# Side-chain swaps in a nanobody against an iron-sulfur cluster assembly accessory protein

The target, an iron-sulfur cluster assembly accessory protein from Thermodesulfobacteriota, or possibly one domain of it: MLEITVSAEVVKKFKSILSEENNEDAVFRIRETKVGGGCKSHMELRVGIDEREDPDEEQEIKVDGLPFVVSNEVIDSYGEKFSVAADENGMPAVKTPGRMPDCTRPSCSLGSA

The starting binder, a 123-residue nanobody (VHH): EVQLVESGGGLVQPGGSLTLSCAASGFTVSDNRIAWYRQAPGKKRELVAYIDRKGLKFYMDSVKGRFTISRDNAKNSVYLQMNSLRAEDTAVYYCAKLSFVDLGPGDDDVDYWGQGTLVTVSS

The two are predicted to dock like this:
């Protein structure tokens, strides 16, 4: 069952985004994003503002009234538990307690194999 | 060929208004995510406003209530109405076609940039 924990600081920021008159249909998406370039690239989880896609390919839950979506593919890869909290720079960052994003991924080694 | 052409920049006094235009070719604006960015002298380029395929709009905090992004599908164009302009709004404004707006520590996923249009807010 999809579970997302959101810190109070991030809840406040995201509610400010949704308070605009035209944003009532917005969702917050957790997705994989390629970080870096070439053989130094790796995948990380990021949160962004988005729109609902195919309801058969993604799951939606509300957290403190905020709509979050995660694709079935991301759930299959990272599990069903996610957290969103401000990092040391105050930016919303995504973590998964059950699976670590990519602290030790050797992308150049994999490209050589 | 994808092109984004901004226009409408210029010199305006504080408290004034401008409308920026972004004419797109090579793709349909209503099928894509379009944003306005700005870059002030000596500063990093920053997201100002965003409109998605369904018309959802996002604004940076400092421009909320003053700027409005909009889209005209018949003209394949996106606009930024800027009201109550301040000296801090002085920048080169860029139209961009993008795949994802990252609210976290990363960069947005921008596919194409326009050439930019200069807005100067000065008395």
């Amino acid at each position: 069952m999809l579970e997302i924990t959101v810190s109070a600081e991030v809840v406040k920021k995201f509610k400010s985004i949704l308070s605009e008159e035209n944003n009532e249909d917005a969702v917050f998406r957790i997705r994989e994003t390629k970080v870096g370039g070439g053989c130094k690239s790796h995948m990380e989880l990021r949160v962004g503002i988005d729109e609902r896609e195919d309801p058969d390919e993604e799951q939606e839950i509300k957290v403190d009234g905020l709509p979050f979506v995660v694709s079935n593919e991301v759930i299959d890869s990272y599990g069903e538990k996610f957290s969103v909290a401000a990092d040391e720079n105050g930016m919303p960052a995504v973590k998964t307690p059950g699976r670590m994003p990519d602290c030790t991924r050797p992308s150049c080694s994999l490209g050589s194999a | 060929e994808v092109q984004l052409v901004e226009s409408g920049g210029g010199l305006v006094q504080p408290g004034g208004s401008l409308t920026l235009s972004c004419a797109a070719s090579g793709f349909t604006v209503s099928d894509n995510r379009i944003a306005w960015y700005r870059q002030a002298p000596g500063k990093k380029r920053e997201l100002v406003a965003y409109i998605d395929r369904k018309g959802l709009k996002f604004y940076m905090d400092s421009v909320k209530g003053r700027f409005t992004i909009s889209r005209d599908n018949a003209k394949n164009s996106v606009y930024l109405q800027m009201n109550s302009l301040r000296a801090e709004d002085t920048a080169v404004y860029y139209c961009a076609k993008l795949s994802f707006v990252d609210l976290g520590p990363g960069d947005d996923d921008v596919d194409y940039w326009g050439q930019g249009t200069l807005v100067t807010v000065s008395s």

The site centered on target strands carrying R31 and the stretch from R46 to D50. Target I49 and F28, with helical F14 and I17, offered a hydrophobic surface, flanked by basic R31 and R46 and by acidic D50, E51 and E53. The nanobody's CDR3 loop lay along the strands, CDR2 spanned the hydrophobic and acidic patches, and CDR1 reached the acidic one. Numbering is sequential along each chain and follows no antibody scheme.

All structures and binding effects here were computed, and would need experiments to confirm them.

## CDR2 at the acidic patch

Given R53S, the binder was predicted to bind about as well as the start. Binder R53 had formed salt bridges with target E51 and E53, whereas serine made a hydrogen bond to E51. Exposed salt bridges often gain little over the same charges in water, which may explain the tie. The start remained the best design so far.

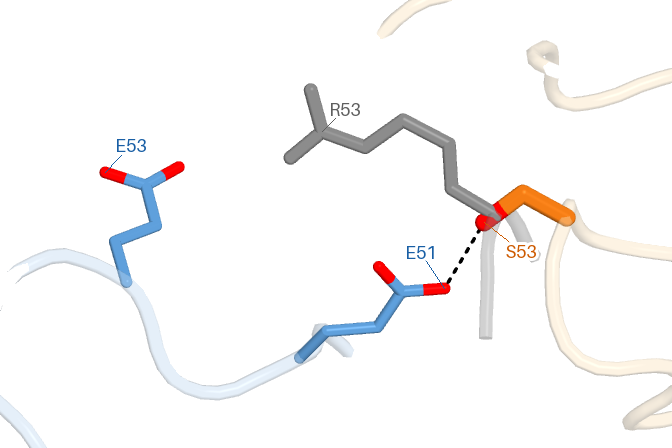
R53S beside target E51 and E53, with the old side chain in gray, the new one in orange and target residues in blue. Throughout, dashed lines are the polar contacts of just the one model drawn; the text follows the consensus of the predictions, so the two can differ.

When the binder took on D52A, its predicted engagement with the target was enhanced. Binder D52 had held a negative charge close to target E51, and alanine kept the contact without the charge, probably relieving repulsion. Binder G55 and L56 also gained backbone hydrogen bonds to E51, although R53 lost its salt bridge to that residue. D52A was carried forward.

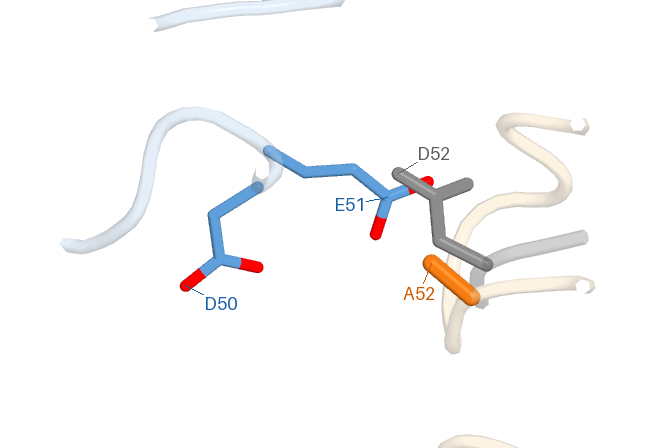
D52A beside target D50 and E51.

## CDR3 near the target's arginines

Once G104Y was introduced, the nanobody became a weaker binder in the prediction. Binder G104 had only grazed target V47, M91 and P92. Tyrosine rested against target R46 and M91, but binder V101 and L103 both lost their packing with target I49. The ring may have gained its contacts by shifting the loop away from more useful ones, and the swap was dropped.

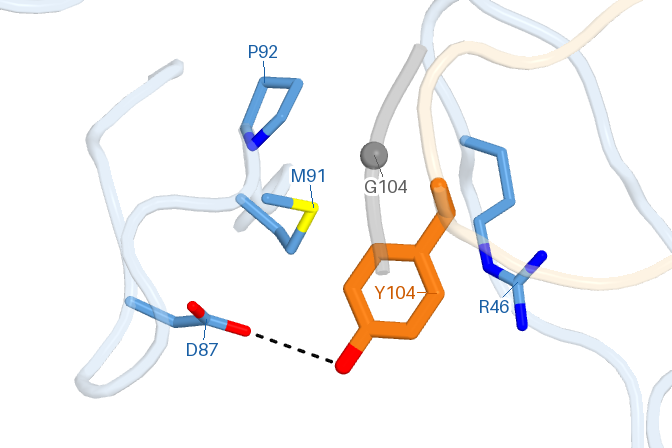
G104Y among target R46, D87, M91 and P92.

Computed affinity following D109W turned out lower. Binder D109 had paired with target R31 in a salt bridge, while tryptophan merely brushed target R46. An acid appears to suit this basic region better than a large ring with little to lie against. The D52A design stayed the best so far.

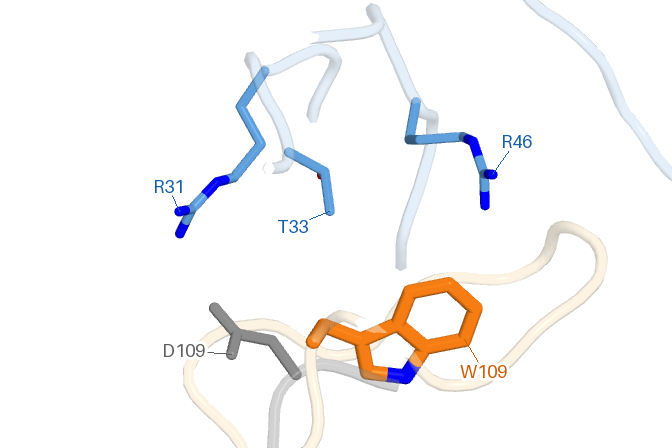
D109W with target R31, T33 and R46.

## CDR2 from the target's loop to its hydrophobic patch

With G55R, the binder was expected to bind much as before. Arginine kept the glycine's backbone hydrogen bond to target E51 and added salt bridges with target E24 and D25. The costs of stripping water from these charges and ordering a long side chain may have offset the attraction. The swap was not kept.

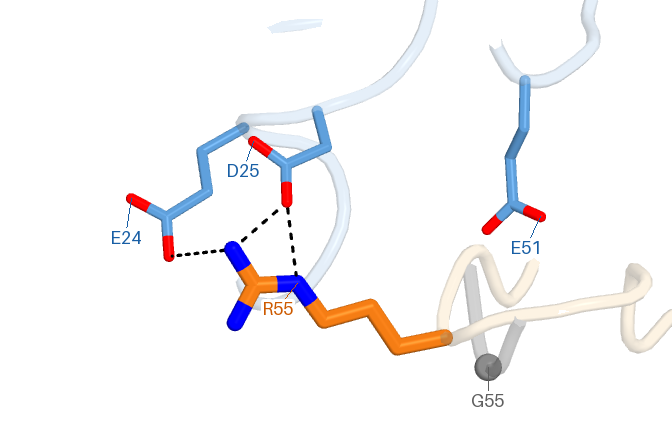
G55R with target E24, D25 and E51.

When the binder took on F58W, its modelled engagement was roughly preserved. Binder F58 had lain against target I17 and I49, whereas tryptophan only skimmed target E21. New contacts nearby may have compensated, since binder K54 reached target D25 and binder L56 reached target E21 and N23. The best design so far did not change.

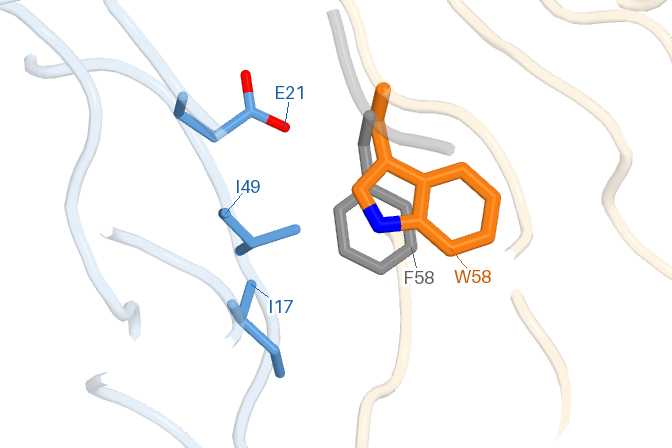
F58W near target I17, E21 and I49.

F58Y, at the same position, made the nanobody a tighter predicted binder. Tyrosine preserved the phenylalanine's contacts with target I17 and I49, as might be expected of a ring of nearly the same size. Binder K54 again reached target D25, but it had done so with tryptophan too, so the contacts did not clearly explain the gain. F58Y joined D52A in the best design so far.

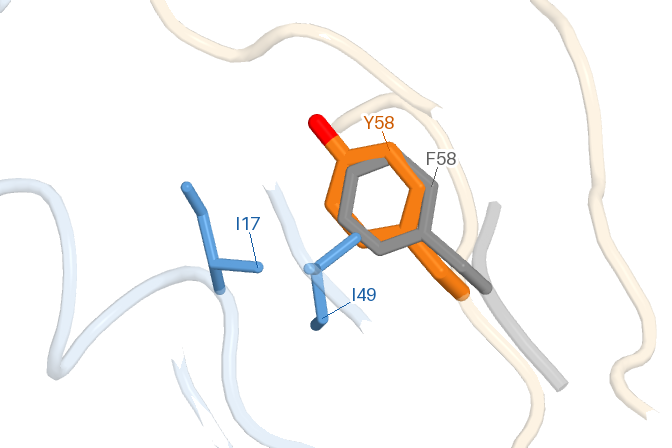
F58Y beside target I17 and I49.

Predicted affinity after Y50D came out lower. Binder Y50 had leaned on target I49, and the aspartate found no lasting partner. Binder R33 and R53 also lost their salt bridges to target E53. Beyond removing a hydrophobic contact, the swap placed a negative charge near an acidic part of the target, a plausible penalty in itself. Tyrosine was retained.

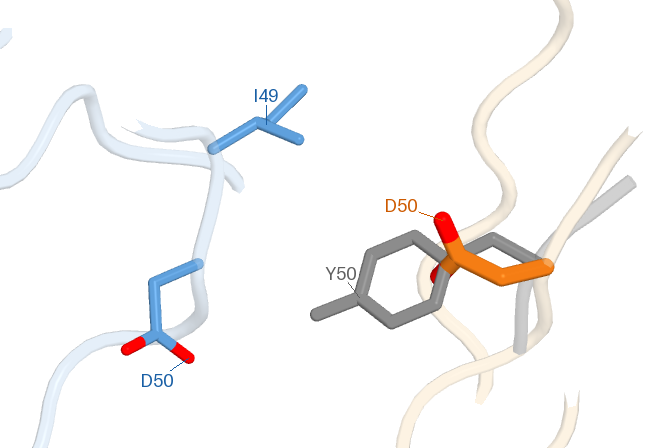
Binder swap Y50D with the target's I49 and D50.

## Both loops along the target's strands

Given K54R+F100E+P105T, the binder was predicted to bind worse. Binder R54 turned the lysine's contact with target D25 into a salt bridge, and T105 touched target M91 as proline had. Binder F100 had covered target R31, R46, V47 and G48, but glutamate kept only R31 of these and sat near the like charge of target D50. Binder V101 also lost its packing and backbone hydrogen bond with target I49. F100E was therefore a plausible cause, though it was never tested alone. None of these swaps was kept.

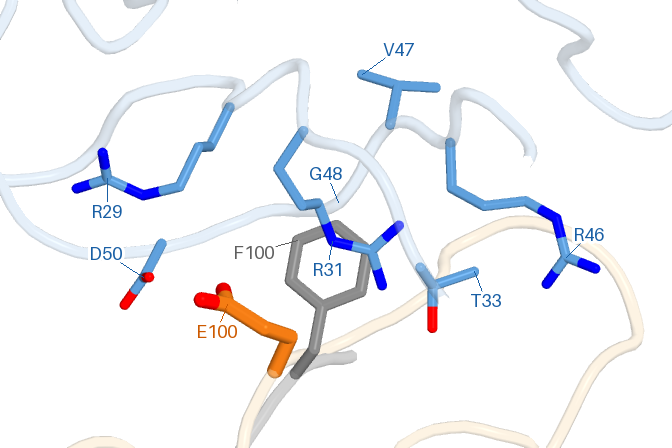
F100E among target R31, R46, V47, G48 and D50.

With V101L in place, the binder's expected engagement was essentially preserved. Leucine, like valine, rested on target I49 and made a main-chain hydrogen bond with it. Such a bond needs no particular side chain, and either aliphatic residue seemed adequate for the packing. Valine stayed.

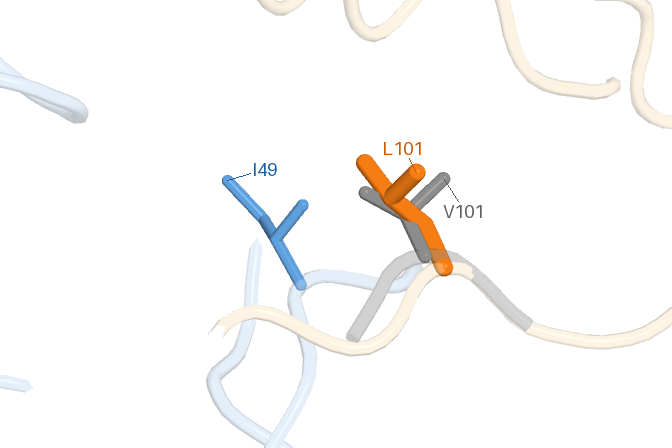
V101L beside target I49.

Once L56H was introduced, the modelled binder became weaker. Binder L56 had nestled among target N23, A26, I49, D50 and E51. Histidine hydrogen-bonded to N23 and still touched A26 but gave up the rest, and binder Y58 lost contact with target I17. A flat, polar ring was probably a poor substitute for an aliphatic side chain beside target I49, and it was not carried forward.

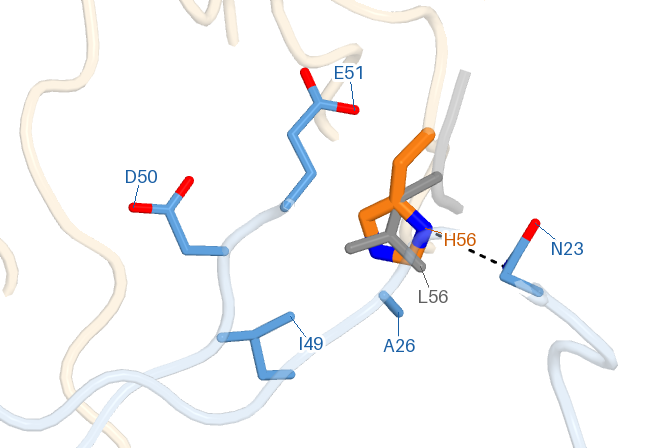
L56H among target N23, A26, I49, D50 and E51.

Computed affinity following P105G turned out higher. Binder P105 had pressed against target M91, which glycine hardly reached. Elsewhere, binder S99 gained hydrogen bonds to target R31 and binder D108 met target T33, although the main-chain bond between binder V101 and target I49 was lost. Proline restricts the backbone while glycine frees it, so the loop may have settled more comfortably along the strands. P105G was carried forward with D52A+F58Y.

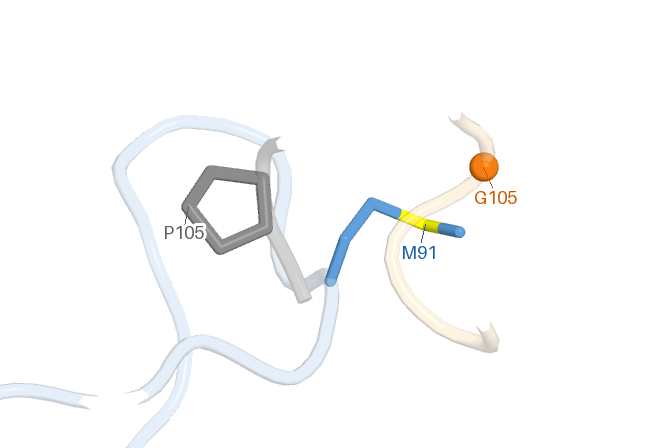
P105G near target M91, with the old binder laid onto the new pose.

Given R53Y+F100W+G105N, the binder was expected to bind far worse. Binder Y53 lost the arginine's salt bridge with target E53. Binder W100 kept the phenylalanine's contacts and added a hydrogen bond to target T33, while N105 lay against target M91. The S99 and D108 contacts that had arrived with P105G vanished, and the V101 main-chain bond returned. This reversal hinted that losing the glycine mattered, but the design could not separate the three swaps. All were discarded.

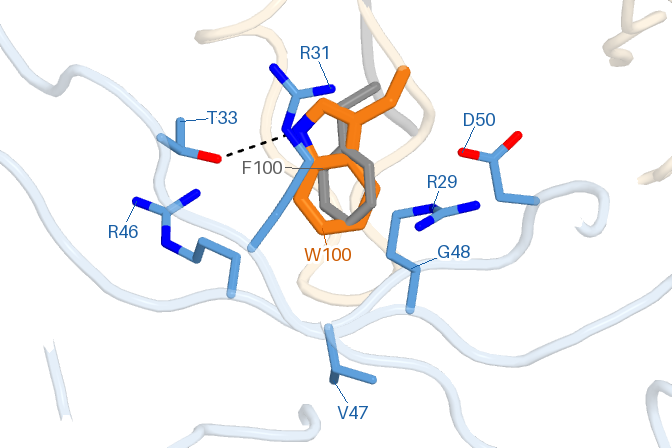
F100W among target R29, R31, T33, R46, V47 and G48.

## The surfaces around target I49 and M91

When the binder took on R33G+Y50V+L56I, its predicted engagement was enhanced. Binder R33 had formed salt bridges with target D50 and E53, and binder Y50 had touched target I49, yet neither replacement held a stable contact. Binder I56 kept N23 and I49 from the leucine's wider set of target partners.

The gains lay elsewhere. Binder R53 traded its salt bridge with target E53 for one with E51, and in the binder's framework M60 met target M91 while K64 hydrogen-bonded to target S16. Smaller side chains may have let the nanobody reseat itself, though no single swap could be credited. The result also suggested that the trouble with Y50D had involved its charge more than the missing ring. All three swaps entered the best design so far.

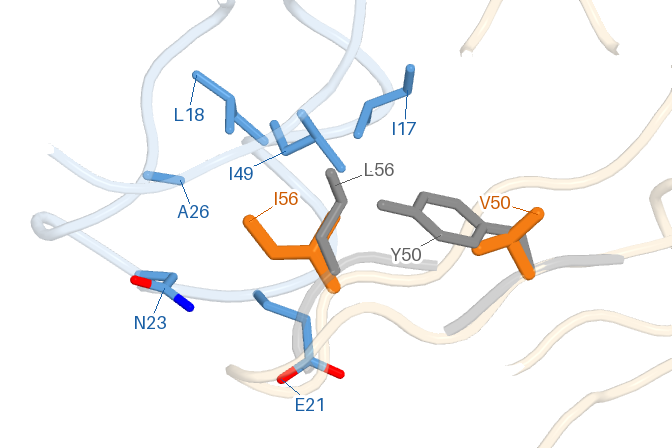
L56I and Y50V near target I17, N23, A26 and I49, with the old binder laid onto the new pose.

Once I56N was introduced, the nanobody became a far weaker binder in the prediction. Asparagine hydrogen-bonded to target N22, N23 and E51 but abandoned the isoleucine's contact with target I49. Binder M60 also parted from target M91, and binder D61 lost its salt bridge with target K13. As with histidine, new hydrogen bonds apparently could not replace aliphatic packing here, perhaps because they only substituted for bonds to water. Isoleucine stayed.

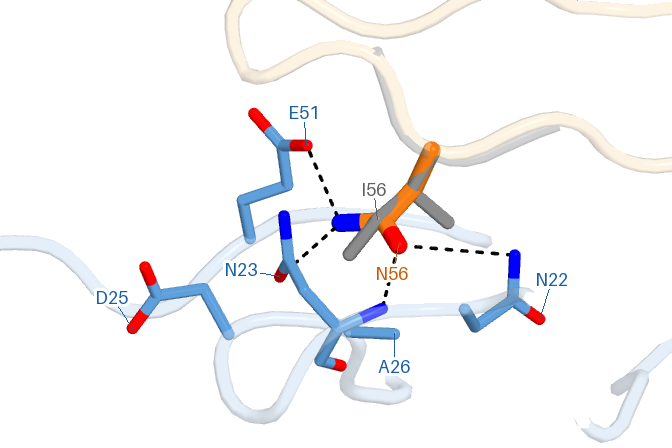
I56N near target N22, N23, A26 and E51, with the old binder laid onto the new pose.

Predicted affinity after G105Y came out far lower. Tyrosine lay against target M91, which glycine had only grazed, but the binder's framework lost the contacts of M60, D61 and K64 with target M91, K13 and S16, respectively. The ring may have crowded the framework away. Like proline, it made more contact with M91 than glycine did and fared worse, so glycine was kept.

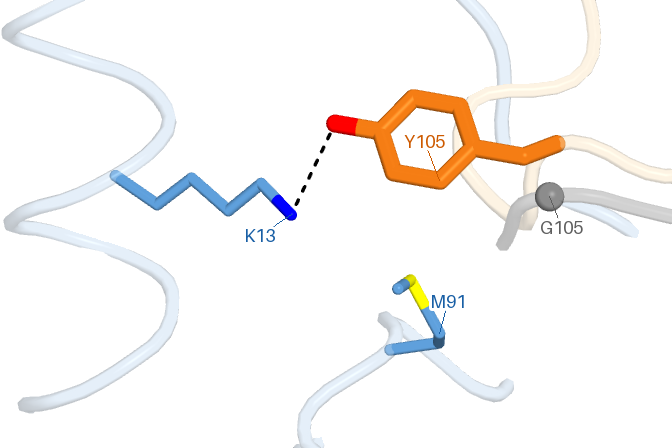
G105Y with target K13 and M91.

## The whole interface

The best design overall carried R33G+Y50V+D52A+L56I+F58Y+P105G. It was predicted to bind far better than the start, and its interface was modelled with confidence.

Its sequence: EVQLVESGGGLVQPGGSLTLSCAASGFTVSDNGIAWYRQAPGKKRELVAVIARKGIKYYMDSVKGRFTISRDNAKNSVYLQMNSLRAEDTAVYYCAKLSFVDLGGGDDDVDYWGQGTLVTVSS

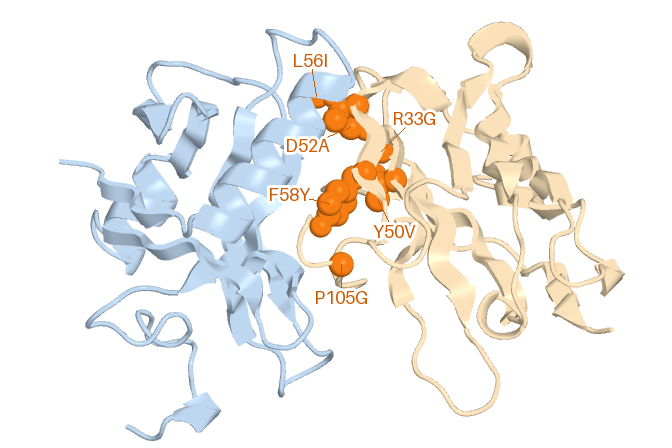
The whole final complex, with the target in pale blue, the binder in pale orange and side chains that differ from the start as orange spheres.

The predictions favored a binder whose CDR3 lay along the target's strands. Aromatic F100 covered target R29, R31 and R46 through G48, aliphatic V101 met target I49, and L103 reached target F14, I17 and F28, with V101 and L103 also making main-chain hydrogen bonds. The binder's acids D102 and D108 paired with target R46, and D109 with target R31. Binder positions 102, 103 and 108 were never varied, so their roles rested on the modelled contacts alone.

In and around the binder's CDR2, the predictions favored a small neutral residue at 52, leucine or isoleucine at 56 and tyrosine at 58. Glycine at 33 and valine at 50 were supported only together with L56I. Salt bridges from positions 53 and 55 made little difference where tested alone, while glycine did best at CDR3 positions 104 and 105. The predictions argued against acids at binder positions 50 and 52, and possibly 100, against polar residues at 56, and against bulky rings at 104, 105 and 109.